# Shaping a minibinder against an Enterobacter universal stress protein

The target is a universal stress protein from Enterobacter sp. SLBN-59: MTKKILIPVDINNELLVKKLIKFVAYEEMNEDVEFHFVTVVPYFSQYDELSGSWSKQSKRYKHNKAEKKLREIVEIFSLPEDKCNYHIKEGKPKDEILACIKSLNVDLAMIPSSFPDISTYFFGSTALAVVRHAKCTVFVVR

The starting design is a 77-residue minibinder: MKVKPGGISAKVLKRLIKRFPSLFAFLSEEEIEELIKEAEKYDGTEEPEPVVLFVDEEGNFFAVSKSEAELLLEKEE

Predicted complex (target, then binder):
Amino acid sequence: MTKKILIPVDINNELLVKKLIKFVAYEEMNEDVEFHFVTVVPYFSQYDELSGSWSKQSKRYKHNKAEKKLREIVEIFSLPEDKCNYHIKEGKPKDEILACIKSLNVDLAMIPSSFPDISTYFFGSTALAVVRHAKCTVFVVR
Amino acid sequence: MKVKPGGISAKVLKRLIKRFPSLFAFLSEEEIEELIKEAEKYDGTEEPEPVVLFVDEEGNFFAVSKSEAELLLEKEE
């Protein structure tokens, strides 16, 4: 049975996921795995949503930019493309990560955790929320 | 390198190793035996799955219950 592993990625602090390199490599080499990389971008403001077609183009552009950056960061793992799944979510990181764990039936969440990092301010509470509320095994790497 | 269980039994730990063998692959056989032996202290008092695995900045490995993991994360915040 293919193991589903979720890895949340802060595209504004790409160095955090480097802590996972050896663990991801061990999983890929020794297991039948499916990796799910998730990044969470902020909500567009209500004002941005109401400004019409420019707002829609800006939202699509921001989504595509986030996906491109996510794919670039994930290259550090040197994984086969058919084992990588990319998810761009809008909202609060902890809420969207927990929703993905549930909706994808994730078996293992790998959380890189280093929490005084200005660019990962919202990740300070994300590891704790995932540990508290996830219905799967959680692996935290400092 | 330190290996420690907290709040999980040897049965739970063995099931975890069987389910996620690659996460334990960097531990020596002696380290795995030590982790299992220490987990026997929690036989009959373990918390339900799922569990939390930690590696700290020094490379120490922990396999702990959710409540133990919350304490560890709150201390370091």

The binder lays a strand along the target's last strand, pairing backbones with Val138, Val140 and Arg142. On one side, binder residues 19 to 26 meet a patch that includes the target's Lys3, Tyr26, Asp107, Leu108 and Phe139. On the other, the binder's last helix faces the target's Leu128, Val131 and Arg132.

All structures and binding effects here are computed, not measured. Each candidate edits the current lead, the best binder so far.

## 1. Position 73

In this binder, changing leucine 73 to valine is predicted to reduce binding. From the last helix, leucine reaches the target's Ala127, Leu128 and Val131. The shorter valine keeps only Leu128, probably leaving this hydrophobic patch less well covered. The starting design remains the lead.

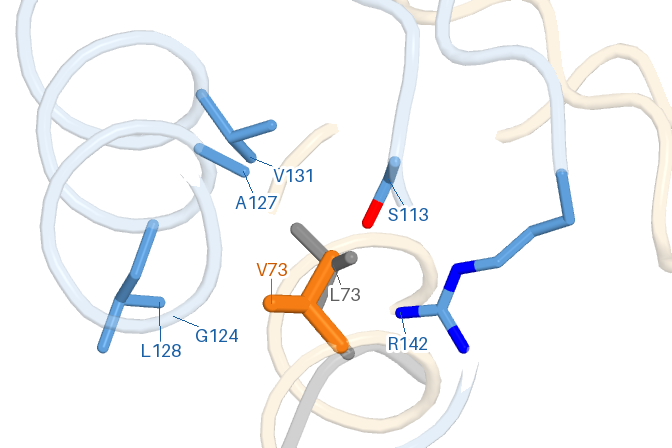
Leucine 73 to valine near the target's Ala127, Leu128 and Val131, with the old side chain gray, the new one orange and target residues blue. Each close-up shows one of several predicted models, with close polar atoms joined by dashes; the discussion ignores those that don't recur across predictions.

## 2. Positions 54, 55, 69 and 76

Phenylalanine 54 to isoleucine, valine 55 to leucine, alanine 69 to phenylalanine and glutamate 76 to glutamine are evaluated together, and the predicted call is favorable.

On the pairing strand, Ile54 trades the target's Val140 for Phe123, while Leu55 keeps its backbone bonds and adds the target's Phe23. In the last helix, Phe69 settles against the target's Phe123, Leu128 and Val131, where alanine only grazed Val131. Gln76 gives up a salt bridge to the target's Arg142 and meets Tyr121. Fuller hydrophobic burial may explain the gain, though no edit is isolated. This becomes the current lead.

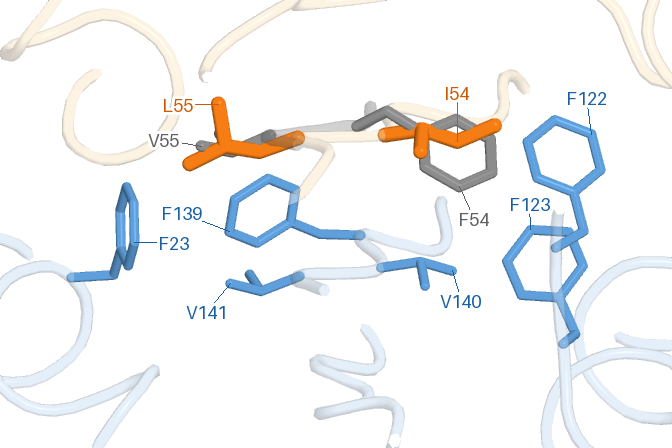
Valine 55 to leucine and phenylalanine 54 to isoleucine, with the target's Phe23, Phe123, Phe139 and Val140.

## 3. Positions 19, 25, 26 and 57

The predicted outcome for arginine 19 to leucine, alanine 25 to valine, phenylalanine 26 to aspartate and glutamate 57 to tyrosine, against the current lead, is a large loss. No reliable placement on the target emerges. Leucine cannot keep Arg19's salt bridge to the target's Asp107, and aspartate replaces a ring resting against the target's Lys22 and Phe23. Either could contribute.

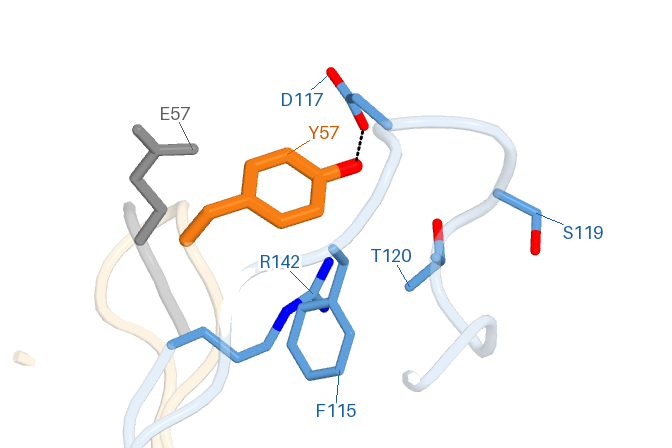
Glutamate 57 to tyrosine, with the target's Phe115, Asp117 and Arg142.

## 4. Positions 50, 52, 55 and 66

Here, proline 50 to leucine, valine 52 to leucine, leucine 55 to aspartate and lysine 66 to valine are predicted to reduce binding sharply. The complex has no dependable arrangement. One suspect is Asp55, which would put a charge where leucine nestles against the target's Phe23 and Phe139. Valine also cannot make Lys66's hydrogen bond to the backbone of the target's Ala134.

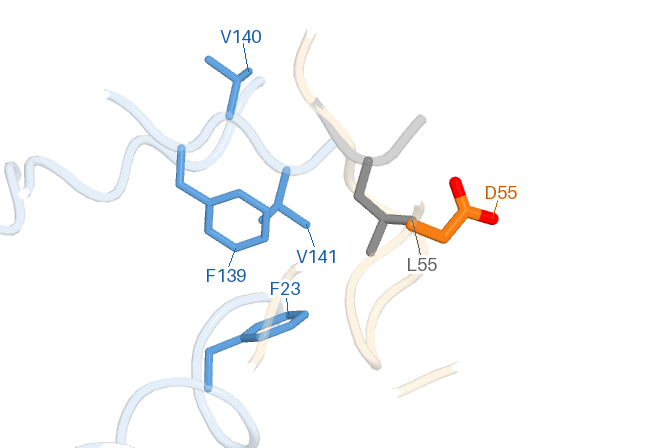
Leucine 55 to aspartate, overlaid on the lead's pose, with the target's Phe23 and Phe139.

## 5. Position 23

Leucine 23 to phenylalanine is evaluated next, and the predicted call is strongly unfavorable. Both side chains, set in the binder's second helix, touch the target's Leu108 and Phe139, and the binder even gains contact with the target's Thr137. The contacts do not explain the drop, though a rigid ring may fit this spot poorly.

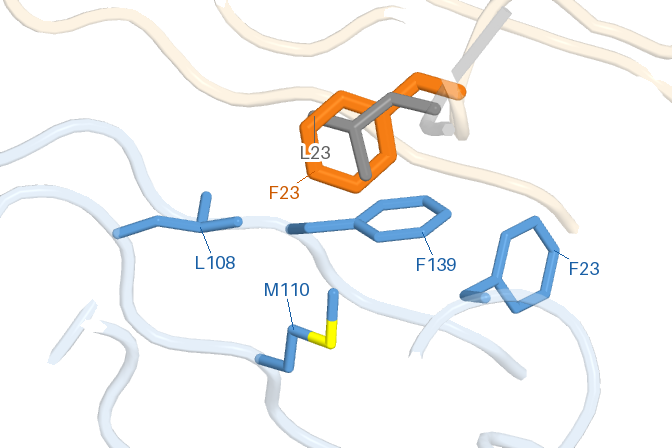
Leucine 23 to phenylalanine, with the target's Leu108, Met110 and Phe139.

## 6. Position 23 again

For leucine 23 to methionine, the predicted binding outcome is a loss, smaller than with phenylalanine. The target partners are again Leu108 and Phe139. All three side chains are hydrophobic, so leucine's compact, branched shape may be what matters.

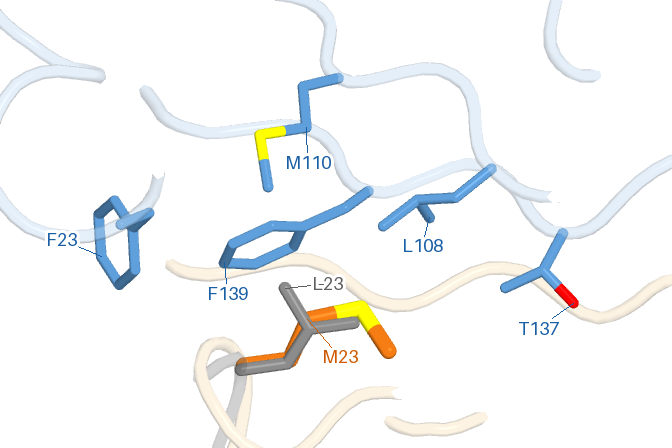
Leucine 23 to methionine, with the target's Leu108, Met110 and Phe139.

## 7. Positions 20, 26, 57 and 66

In this candidate, phenylalanine 20 to valine, phenylalanine 26 to glutamine, glutamate 57 to phenylalanine and lysine 66 to arginine are expected to weaken binding greatly. The binder's position becomes uncertain. In the lead, Phe20 spans the target's Lys3, Asp107, Leu108 and Thr137. Removing both this ring and Phe26 plausibly undermines that side of the interface.

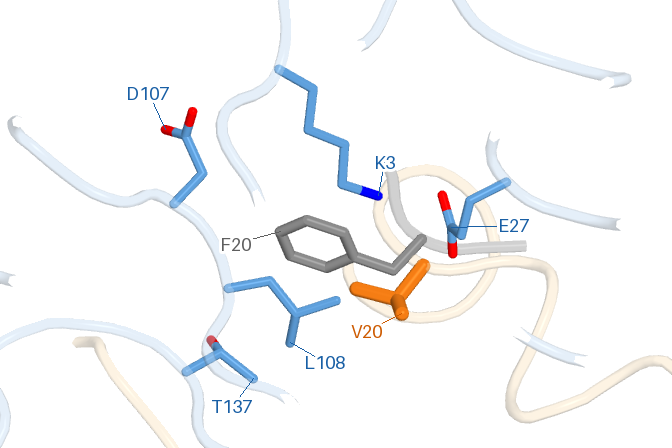
Phenylalanine 20 to valine, with the target's Lys3, Asp107, Leu108 and Thr137.

## 8. Positions 19, 26, 61 and 66

Arginine 19 to tyrosine, phenylalanine 26 to isoleucine, phenylalanine 61 to glutamate and lysine 66 to histidine go in together, and the computed verdict is strongly unfavorable. There is no trustworthy pose to inspect. Tyrosine lacks the charge to pair with the target's Asp107, and histidine may be too short to reach its Ala134 backbone, but the causes cannot be separated.

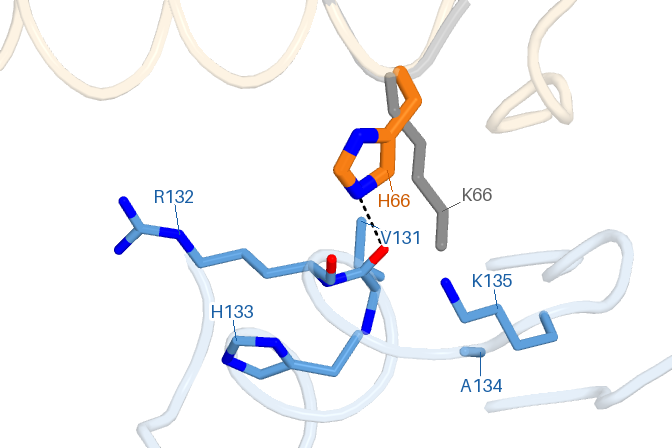
Lysine 66 to histidine, with the target's Val131, Arg132 and Ala134.

## 9. Positions 19, 26, 72 and 73

For arginine 19 to leucine, phenylalanine 26 to valine, leucine 72 to proline and leucine 73 to glutamine, the predicted result is a large loss. Salt bridges to the target's Asp107 and Arg132 disappear, and Val26 keeps the target's Phe23 but loses Lys22. Pro72 makes no lasting contact and could distort the last helix, where Gln73 only brushes the target's Arg132.

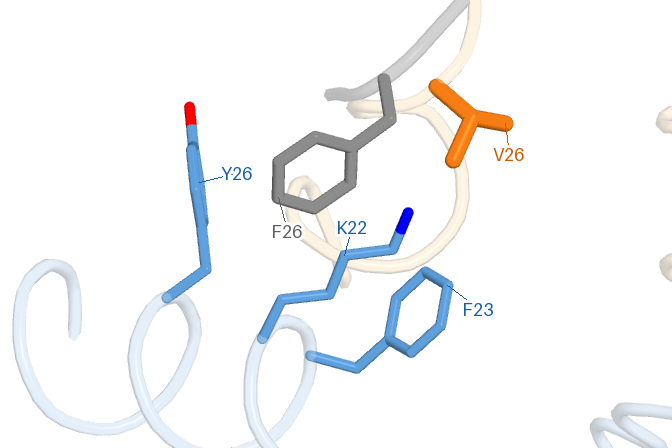
Phenylalanine 26 to valine, with the target's Lys22, Phe23 and Tyr26.

## 10. Position 25

Changing alanine 25 to tyrosine is predicted to reduce binding. Alanine, in the second helix, touches the target's Tyr26, and tyrosine adds its Lys22 and Phe23. However, the binder's Ser22 loses the target's Phe23, and its Phe26 loses the target's Lys22. The ring seems to displace its neighbors.

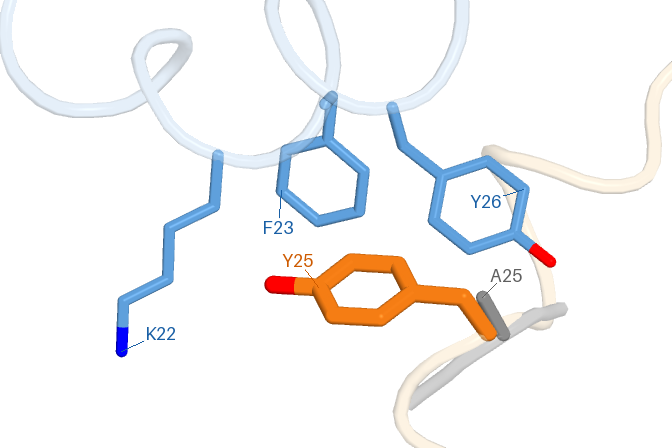
Alanine 25 to tyrosine, with the target's Lys22, Phe23 and Tyr26.

## 11. Position 19

Arginine 19 to histidine is evaluated alone, and the predicted call is strongly unfavorable. This first-helix position keeps its backbone hydrogen bond to the target's Lys3 but loses the salt bridge to Asp107. Histidine is shorter and mostly uncharged, so the result suggests that this charge pair matters.

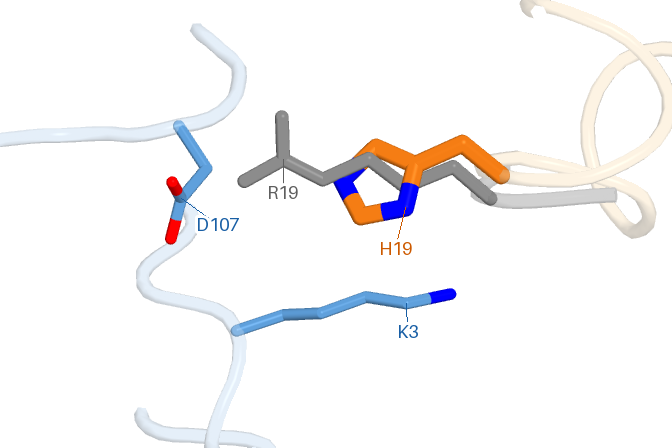
Arginine 19 to histidine, with the target's Lys3 and Asp107.

## 12. Positions 23, 26, 61 and 70

The modelled outcome for leucine 23 to arginine, phenylalanine 26 to leucine, phenylalanine 61 to valine and glutamate 70 to tyrosine is a large loss. The binder finds no convincing seat. Arg23 would push a charge against the target's hydrophobic Leu108 and Phe139, and Tyr70 cannot form a salt bridge with its Arg132. Both are plausible costs.

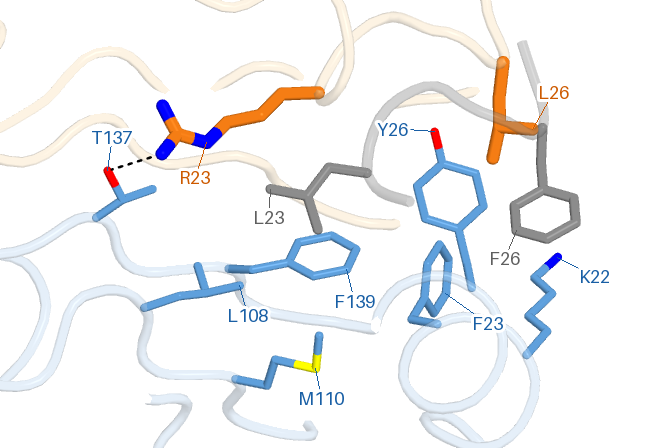
Leucine 23 to arginine and phenylalanine 26 to leucine, with the target's Lys22, Phe23, Leu108 and Phe139.

## 13. Positions 19, 57, 62 and 70

Together, arginine 19 to leucine, glutamate 57 to methionine, phenylalanine 62 to leucine and glutamate 70 to phenylalanine are predicted to reduce binding. Met57 gains a backbone bond to the target's Arg142, Leu62 moves closer to its Tyr121, and Phe70 lies against its Val131 and Arg132. These additions apparently fail to repay the lost salt bridges to the target's Asp107 and Arg132.

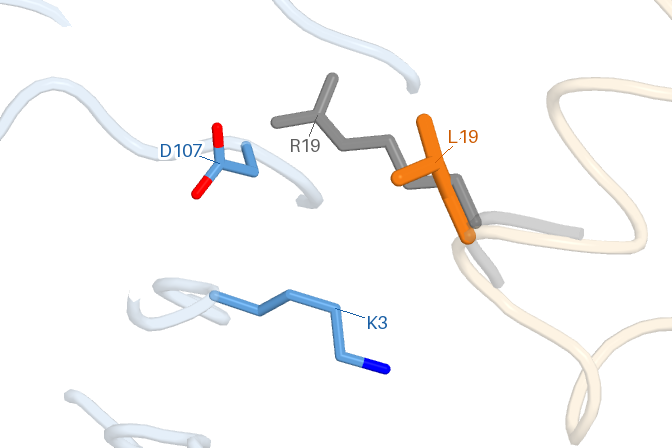
Arginine 19 to leucine, with the target's Lys3 and Asp107.

## 14. Position 51

Valine 51 to phenylalanine is evaluated, and the predicted call is neutral. Just before the pairing strand, either residue hydrogen-bonds to the target's Val138 backbone to backbone, which likely makes the side chain unimportant. The current lead keeps valine.

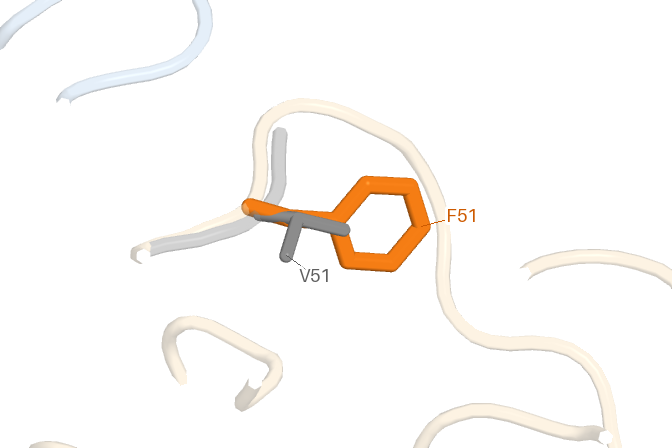
Valine 51 to phenylalanine, with no target residue close enough to draw.

## 15. Position 22

The predicted binding outcome for serine 22 to aspartate is a large loss. From the second helix, serine hydrogen-bonds to the target's Glu27. Aspartate loses that bond, along with contact with the target's Phe23, and sets a negative charge beside Glu27. Repulsion is the likely problem.

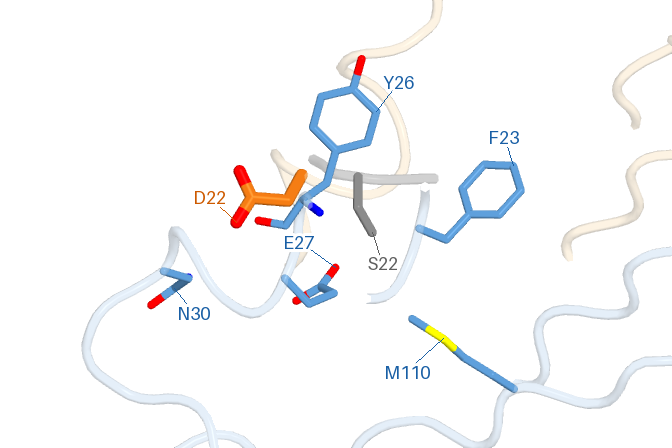
Serine 22 to aspartate, with the target's Phe23, Tyr26 and Glu27.

## 16. Positions 19, 20, 26 and 51

In this binder, arginine 19 to lysine, phenylalanine 20 to threonine, phenylalanine 26 to glutamate and valine 51 to isoleucine are expected to reduce binding. Despite its charge, Lys19 misses the target's Asp107. Thr20 swaps the ring's broad contact for a hydrogen bond to the target's Lys3. Glu26 gains a salt bridge to the target's Lys22, seemingly too little compensation, while Ile51 preserves the backbone bond.

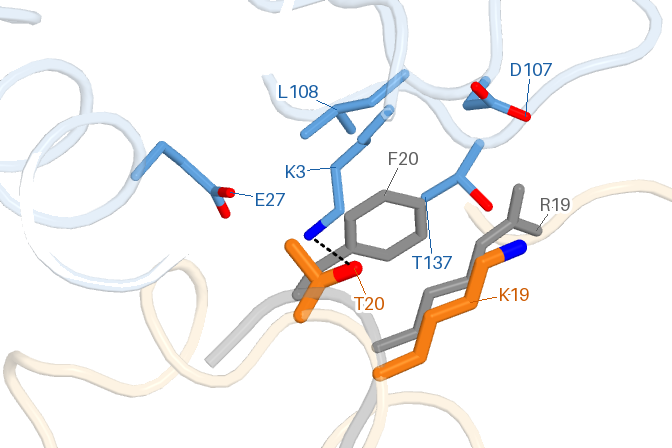
Phenylalanine 20 to threonine and arginine 19 to lysine, with the target's Lys3, Asp107, Leu108 and Thr137.

## 17. Position 72

Leucine 72 to lysine is evaluated, and the predicted call is favorable. In the lead's last helix, leucine has no lasting target partner, whereas lysine rests against the target's Tyr121. Its long chain can lie along the ring while the charged tip stays in water, which may explain the gain. This becomes the current lead.

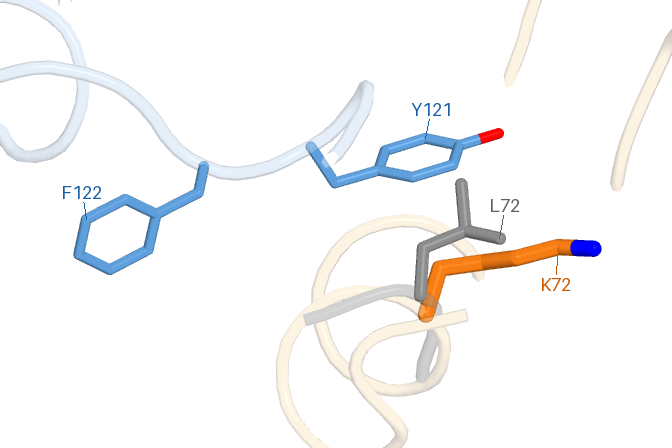
Leucine 72 to lysine, with the target's Tyr121 and Phe122.

## 18. Positions 53, 64, 70 and 73

For leucine 53 to isoleucine, valine 64 to leucine, glutamate 70 to aspartate and leucine 73 to valine, the predicted outcome is a gain, and all four edits are kept. Ile53 preserves the strand pairing and contact with the target's Phe139, and Asp70 retains the salt bridge to its Arg132. Leu64 now leans on the target's Tyr121, as does Gln76, while the binder's Asp56 gains a hydrogen bond to the target's Thr120.

Val73 keeps the target's Leu128 but loses Phe122. This edit was costly alone in candidate 1. Phe69 now covers the target's Val131, perhaps making it tolerable, or the other edits may simply outweigh it.

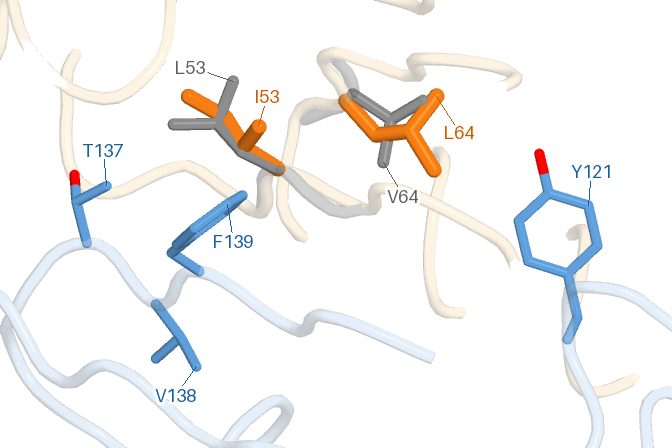
Leucine 53 to isoleucine and valine 64 to leucine, with the target's Tyr121, Val138 and Phe139.

## What this target wants

The best design combines candidates 2, 17 and 18: MKVKPGGISAKVLKRLIKRFPSLFAFLSEEEIEELIKEAEKYDGTEEPEPVVIILDEEGNFFALSKSEFDLKVEKQE

It is predicted to bind far better than the start, with a confidently modelled interface.

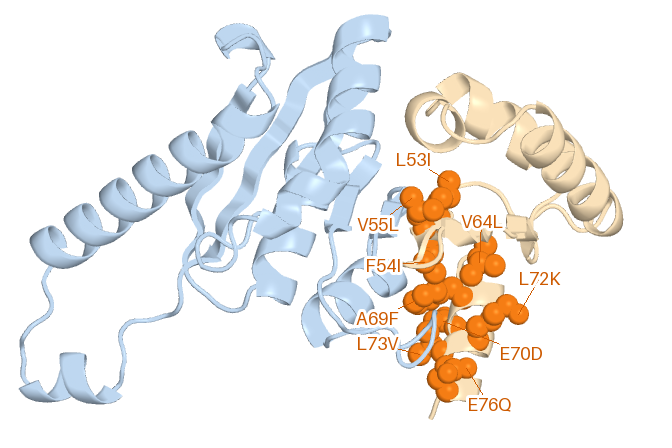
The final complex, with the target pale blue, the binder pale orange and side chains that differ from the start as orange spheres.

The predictions favor a binder strand paired with the target's Val138, Val140 and Arg142, carrying branched hydrophobic side chains at 53 to 55. On one flank, they favor arginine at 19 for the target's Asp107, a small, neutral hydrogen-bonding residue at 22 for its Glu27, and leucine at 23 for its Leu108 and Phe139. The binder's Phe20 and Phe26 also look worth keeping, though neither was changed alone.

On the other flank, the best design uses Phe69 to cover the target's Phe123, Leu128 and Val131, Lys66 to bond with the target backbone, and an acid at 70 for the target's Arg132. Binder residues 54, 64, 72 and 76 gather around the target's Tyr121.

The predictions argue against negative charge at 22, bulk at 25, replacing Leu23 and giving up the salt bridge at 19. Charges at the hydrophobic positions 23 and 55 look risky too, although those appear only alongside other edits.